The target is a bacterial MoaD/ThiS family protein: MSRDHPRARRTGMPRIELRLFGHLRDYLPEPGGPGVPMQVSEGTTIGDLIKNLGIPPVDPKIVLVNGLHAHQEQVLGEGDRVSIFPPIAGG

The starting design is a 64-residue minibinder: DEYYRRQIEMFSAMLAEYEDGLAKSGDKGKRREARFMYRKTRRNFRAFLALVARLEAEGKIKLN

The target site spans strands bearing hydrophobic Phe21, Ile62, Leu64 and Phe85 alongside Arg19, Arg81 and Ser83, and loops that include Leu68, His69, Ile88 and Ala89. All structures and binding effects here are computed, not measured. Each design makes replacements in the parent sequence, the best binder so far.

## Design 1

Does arginine 6 to tyrosine with methionine 14 to glutamate weaken or strengthen association? In the binder's first helix, Arg6 has no steady contact, while Met14 rests on target Ile62, Phe85 and Ile88.

It greatly weakens predicted association. Tyr6 reaches target Gly22 and hydrogen-bonds to His23, but Glu14 keeps only Phe85, and binder Tyr18 loses target His69. Placing charge on a hydrophobic patch is a likely cost.

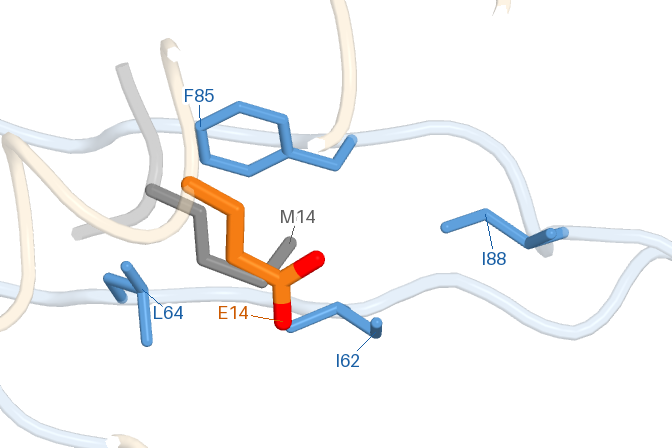
Methionine 14 to glutamate, old side chain gray and new orange, with target Ile62, Phe85 and Ile88 in blue. Only one of the repeated predictions is pictured each time, with dashes for its possible hydrogen bonds; the text goes by what most predictions agree on, which may be fewer bonds.

## Design 2

Before glutamate 9 to leucine with glutamate 17 to glutamine goes on the order sheet, does it hurt binding? Glu9 pairs with target Arg25; Glu17 forms salt bridges with target Arg19 and Arg81, hydrogen-bonds to Ser83 and touches Leu64 and Phe85.

Yes, predicted binding suffers badly. Leu9 has no lasting contact, and Gln17 merely lies against target Leu64 and Ser83. Lost charge pairing is the probable cause.

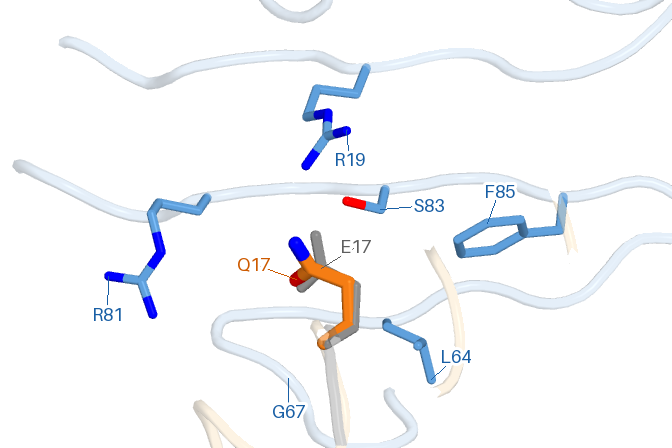
Glutamate 17 to glutamine, with target Arg19, Arg81 and Ser83.

## Design 3

Would glutamate 9 to isoleucine, replacing the partner of target Arg25, make the binder better?

Probably not; it looks unchanged. Ile9 finds no partner, while binder Ser25 picks up target Leu68. This salt bridge seems dispensable, which points to position 17 for the previous loss.

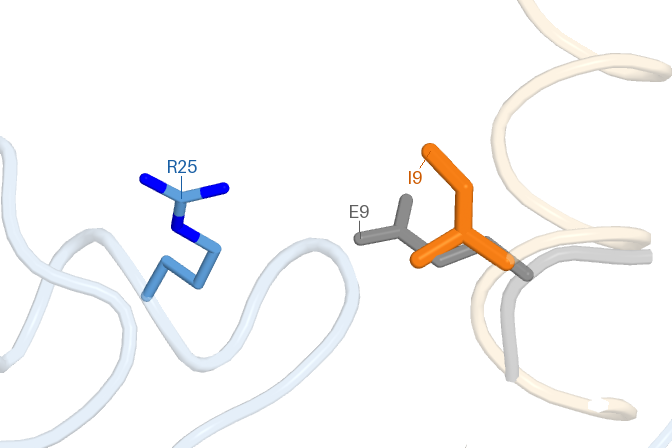
Glutamate 9 to isoleucine, with target Arg25.

## Design 4

Does methionine 10 to isoleucine with methionine 37 to arginine weaken or strengthen association? Met10 contacts target Phe21 and Pro86; Met37, in the second helix, contacts target His69.

It does neither in the prediction. Ile10 meets target Phe85, Pro86 and Ile88, apparently a fair hydrophobic trade, and Arg37 retains His69.

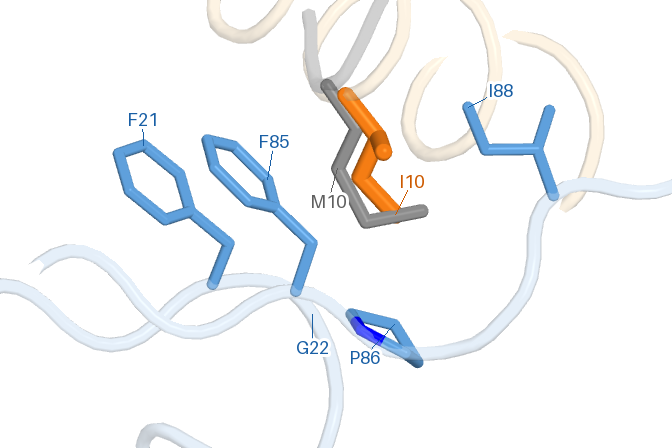
Methionine 10 to isoleucine, with target Phe21, Phe85, Pro86 and Ile88.

## Design 5

Does glycine 21 to alanine hurt binding? This first-helix glycine only grazes target Asn66, Gly67 and Leu68.

No, it is predicted to be essentially neutral. Ala21 settles against target Gly67 and Leu68, and binder Gln7 gains a hydrogen bond to target Ala89. The methyl seems to fit without adding much.

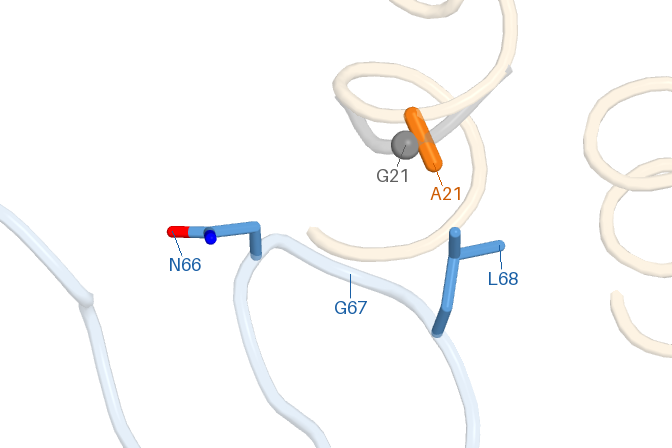
Glycine 21 to alanine, with target Asn66, Gly67 and Leu68.

## Design 6

Would glutamate 17 to phenylalanine, replacing the partner of target Arg19, Arg81 and Ser83, improve the binder?

Probably not; it looks far worse. The binder cannot be placed reliably, so new contacts are unknown. Presumably the bulky ring cannot replace the carboxylate's salt bridges and hydrogen bond.

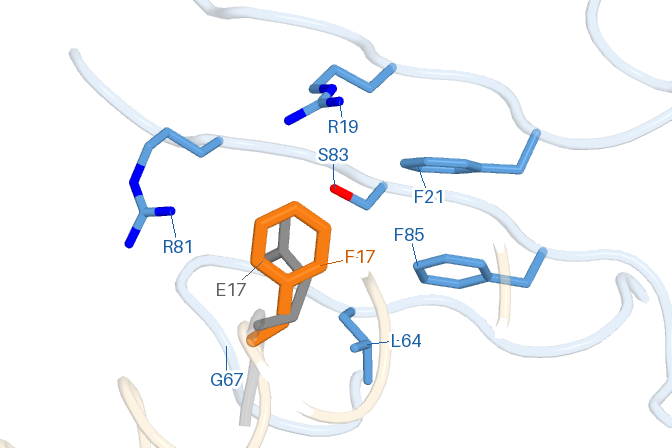
Glutamate 17 to phenylalanine, with target Arg19, Arg81 and Ser83.

## Design 7

Does methionine 14 to aspartate, at the contact with target Ile62, Phe85 and Ile88, weaken or strengthen association?

It sharply weakens computed association and leaves the binding arrangement uncertain. Like glutamate, aspartate probably pays heavily for shedding water against nonpolar side chains.

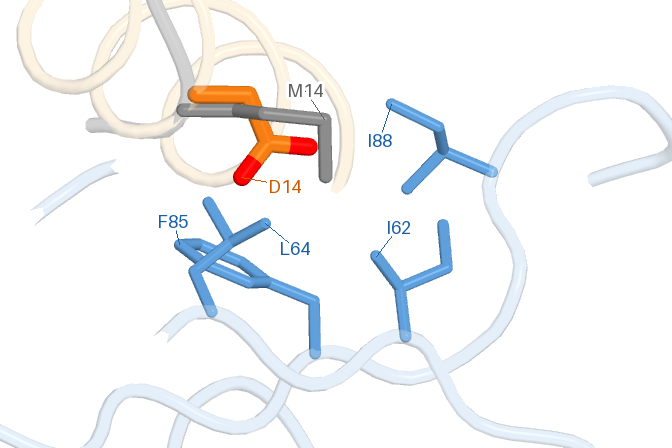
Methionine 14 to aspartate, overlaid on the parent's pose, with target Ile62, Phe85 and Ile88.

## Design 8

Before methionine 14 to leucine is ordered, does it hurt binding at that same patch of target Ile62, Phe85 and Ile88?

No, it actually helps predicted binding, and this becomes the parent sequence. Leu14 touches target Phe85 and Ile88, while binder Gln7 hydrogen-bonds to the backbone of target Ala89 and binder Phe48 leans on that alanine. Leucine, hydrophobic but less flexible, may seat the helix better.

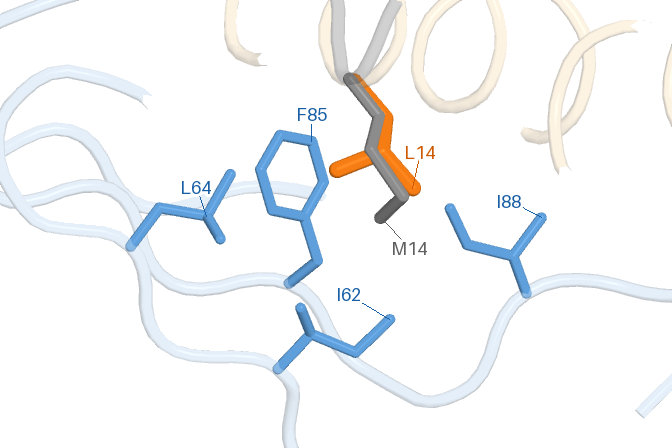
Methionine 14 to leucine, with target Ile62, Phe85 and Ile88.

## Design 9

Would glutamine 7 to isoleucine with methionine 10 to valine make the binder better? Gln7 bonds to the backbone of target Ala89; Met10 covers target Phe21, Pro86 and Ile88.

Probably not; it looks worse. Ile7 makes no stable contact, Val10 touches target Phe85 and Pro86, and binder Phe48 leaves target Ala89. The missing hydrogen bond or valine's shorter reach could be responsible.

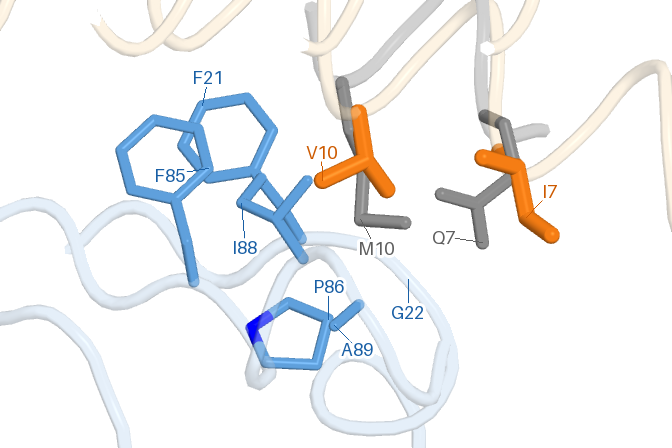
Glutamine 7 to isoleucine and methionine 10 to valine, with target Phe21, Pro86 and Ala89.

## Design 10

Does glutamate 17 to lysine with phenylalanine 48 to methionine weaken or strengthen association? Glu17 pairs with target Arg19 and Arg81; Phe48, in the second helix, touches target Ala89.

It weakens modelled association severely, and neither new side chain can be located with confidence. Lysine is probably repelled by the arginines, though Met48 may contribute.

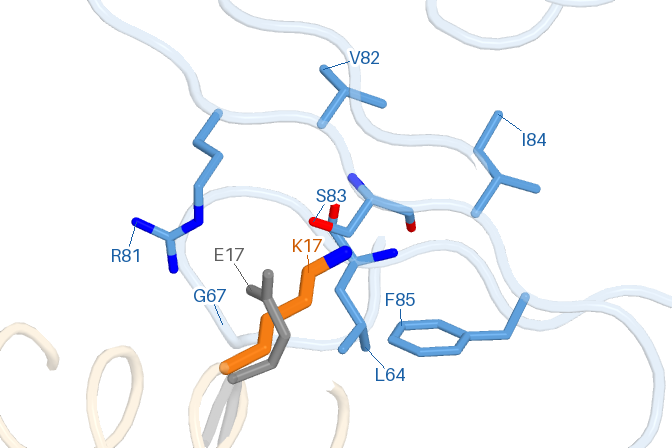
Glutamate 17 to lysine, overlaid on the parent's pose, with target Arg81, Ser83 and Phe85.

## Design 11

Does leucine 22 to isoleucine with serine 25 to threonine hurt binding? Leu22, late in the first helix, has no regular contact; Ser25, in the following loop, brushes target Leu68.

No, it is predicted to help, and both replacements join the parent sequence. Thr25 sits against target Leu68, which Ile22 just reaches. Better coverage of that leucine may explain the pair's gain.

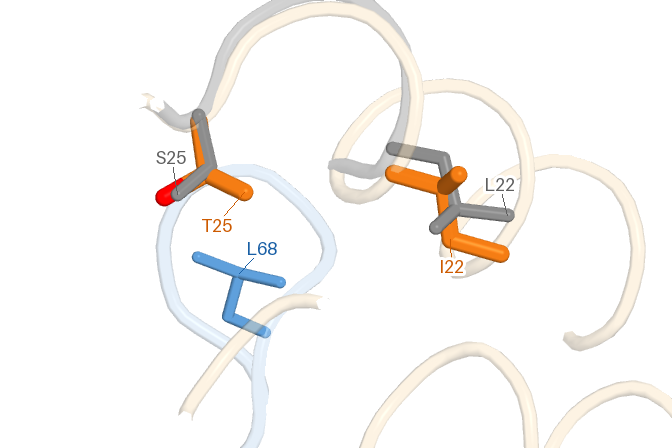
Leucine 22 to isoleucine and serine 25 to threonine, with target Leu68.

## Design 12

Would phenylalanine 11 to tryptophan with phenylalanine 48 to leucine improve the binder? Both phenylalanines touch target Ala89, and Phe11 also meets target Ile88.

Probably not; it looks worse. Trp11 keeps only Ile88, Leu48 loses steady contact, and binder Gln7 gives up its hydrogen bond. The pair seems to loosen the fit around target Ala89.

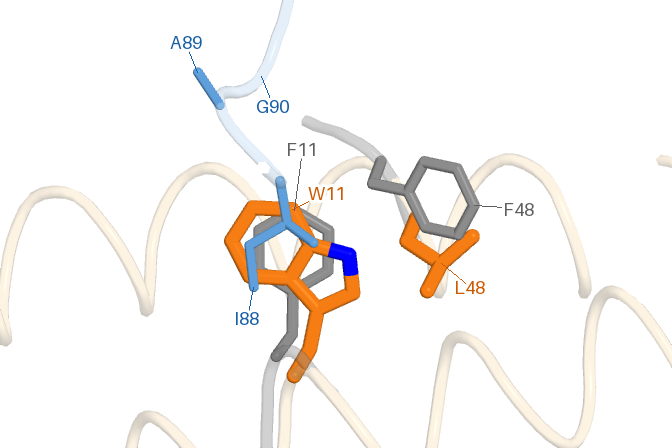
Phenylalanine 11 to tryptophan and phenylalanine 48 to leucine, with target Ile88, Ala89 and Gly90.

## Design 13

Does arginine 6 to threonine with methionine 37 to phenylalanine weaken or strengthen association? Arg6 now lies on target Gly22, close to target Arg25; Met37 touches target His69.

It strengthens predicted association, and both replacements enter the parent sequence. Thr6 skims target Gly22, and Phe37 keeps His69. Relief of charge repulsion is plausible, as is better packing by the ring.

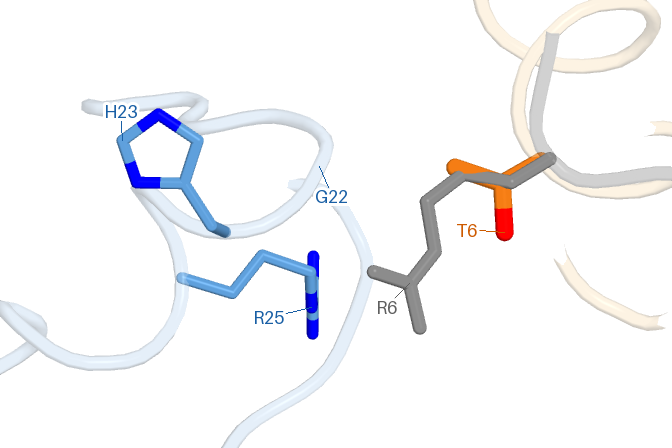
Arginine 6 to threonine, with target Gly22, His23 and Arg25.

## Design 14

Before glutamate 33 to histidine with phenylalanine 37 to methionine is ordered, does it hurt binding? From the second helix, Glu33 grazes target His69 and Phe37 rests on it.

No, the prediction is essentially neutral. Both new residues contact that histidine. This hints that Thr6 matters more in the previous gain, although His33 could be offsetting the lost ring.

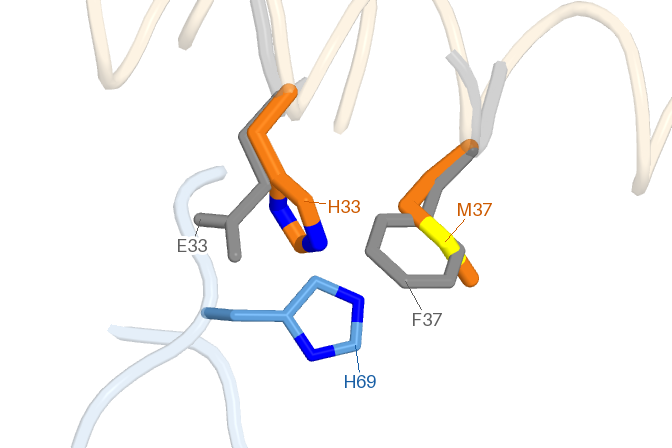
Glutamate 33 to histidine and phenylalanine 37 to methionine, with target His69.

## Design 15

Would tyrosine 18 to threonine with lysine 30 to phenylalanine make the binder better? Tyr18 lies against target Leu64 and His69, hydrogen-bonding to the latter; Lys30, in the second helix, touches target Leu68.

Probably not; it looks worse. Phe30 retains Leu68, but Thr18 scarcely reaches target Leu64 and Gly67, and binder Glu17 slips off target Phe85. Removing the tyrosine ring likely leaves a gap.

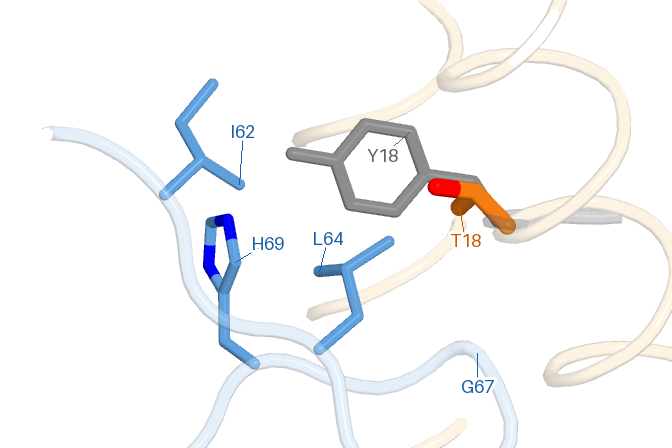
Tyrosine 18 to threonine, with target Leu64, Gly67 and His69.

## Design 16

Does threonine 6 to tyrosine, at the faint contact with target Gly22, weaken or strengthen association?

It weakens predicted association. Tyr6 holds no consistent contact, a difference too small to explain the result.

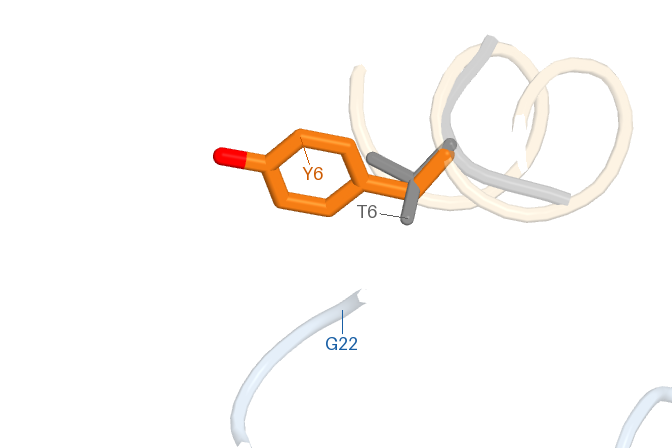
Threonine 6 to tyrosine, with target Gly22.

## Design 17

Does glutamine 7 to tryptophan with phenylalanine 11 to isoleucine hurt binding? Gln7 touches and hydrogen-bonds to target Ala89; Phe11 covers target Ile88 and Ala89.

Yes, computed binding suffers. Both new residues meet only Ile88, and binder Phe48 also loses Ala89. Hydrophobic bulk apparently cannot substitute for the specific fit to this loop.

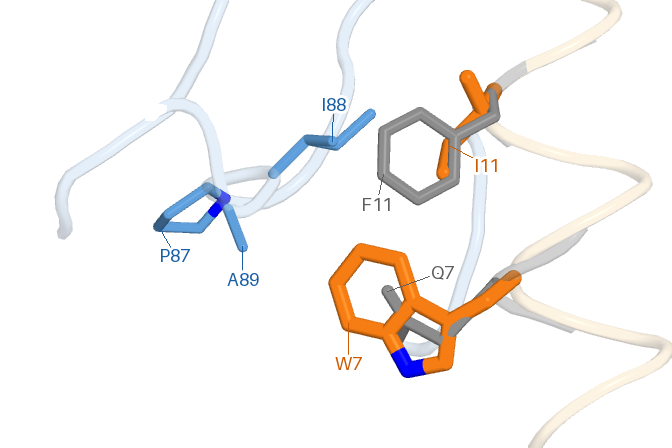
Glutamine 7 to tryptophan and phenylalanine 11 to isoleucine, with target Pro87, Ile88 and Ala89.

## Design 18

Would leucine 14 to methionine with tyrosine 18 to phenylalanine improve the binder? Leu14 now contacts target Ile62, Leu64, Phe85 and Ile88; Tyr18 touches target Leu64 and hydrogen-bonds to His69.

Probably not; it looks unchanged. Met14 keeps all but Leu64, and Phe18 preserves the packing without the hydrogen bond. Binder Glu17 and Thr25 lose target Phe85 and Leu68, respectively. The ring may matter more than its hydroxyl, though the replacements could mask each other.

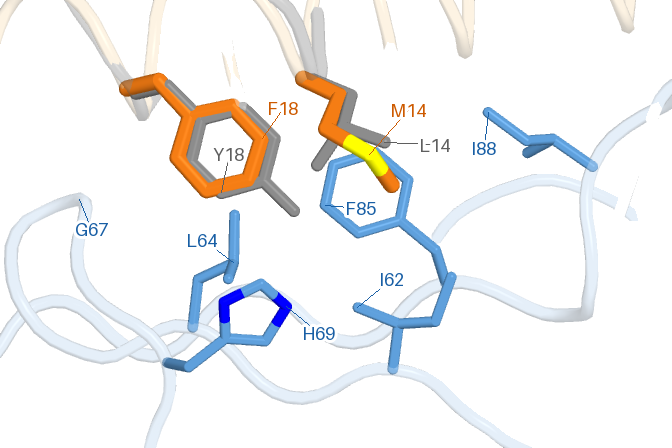
Leucine 14 to methionine and tyrosine 18 to phenylalanine, with target Leu64, His69 and Phe85.

## What the predictions favor

Design 13 is the best overall, predicted to bind far better than the start. It carries Leu14, Ile22, Thr25, Thr6 and Phe37: DEYYRTQIEMFSALLAEYEDGIAKTGDKGKRREARFFYRKTRRNFRAFLALVARLEAEGKIKLN

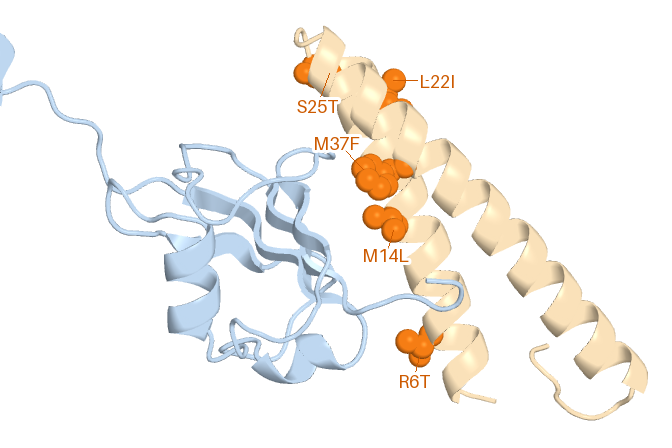
The final complex, target pale blue and binder pale orange, with side chains that differ from the start as orange spheres.

The predictions favor a helix presenting glutamate at 17 to target Arg19, Arg81 and Ser83, and a hydrophobic residue at 14, preferably leucine, to the patch around target Phe85. Beside them, an aromatic ring at 18 appears to suit target Leu64 and His69, and methionine or isoleucine serves at 10. Binder Gln7, Phe11 and Phe48 are favored as a group around target Ala89, as are Ile22 and Thr25 together near target Leu68. Binder positions 9, 21 and 37 tolerate the alternatives tried.

The predictions argue most strongly against an acidic residue at 14 or giving up Glu17. They also disfavor tyrosine in place of Thr6, and combinations that pull the binder away from target Ala89.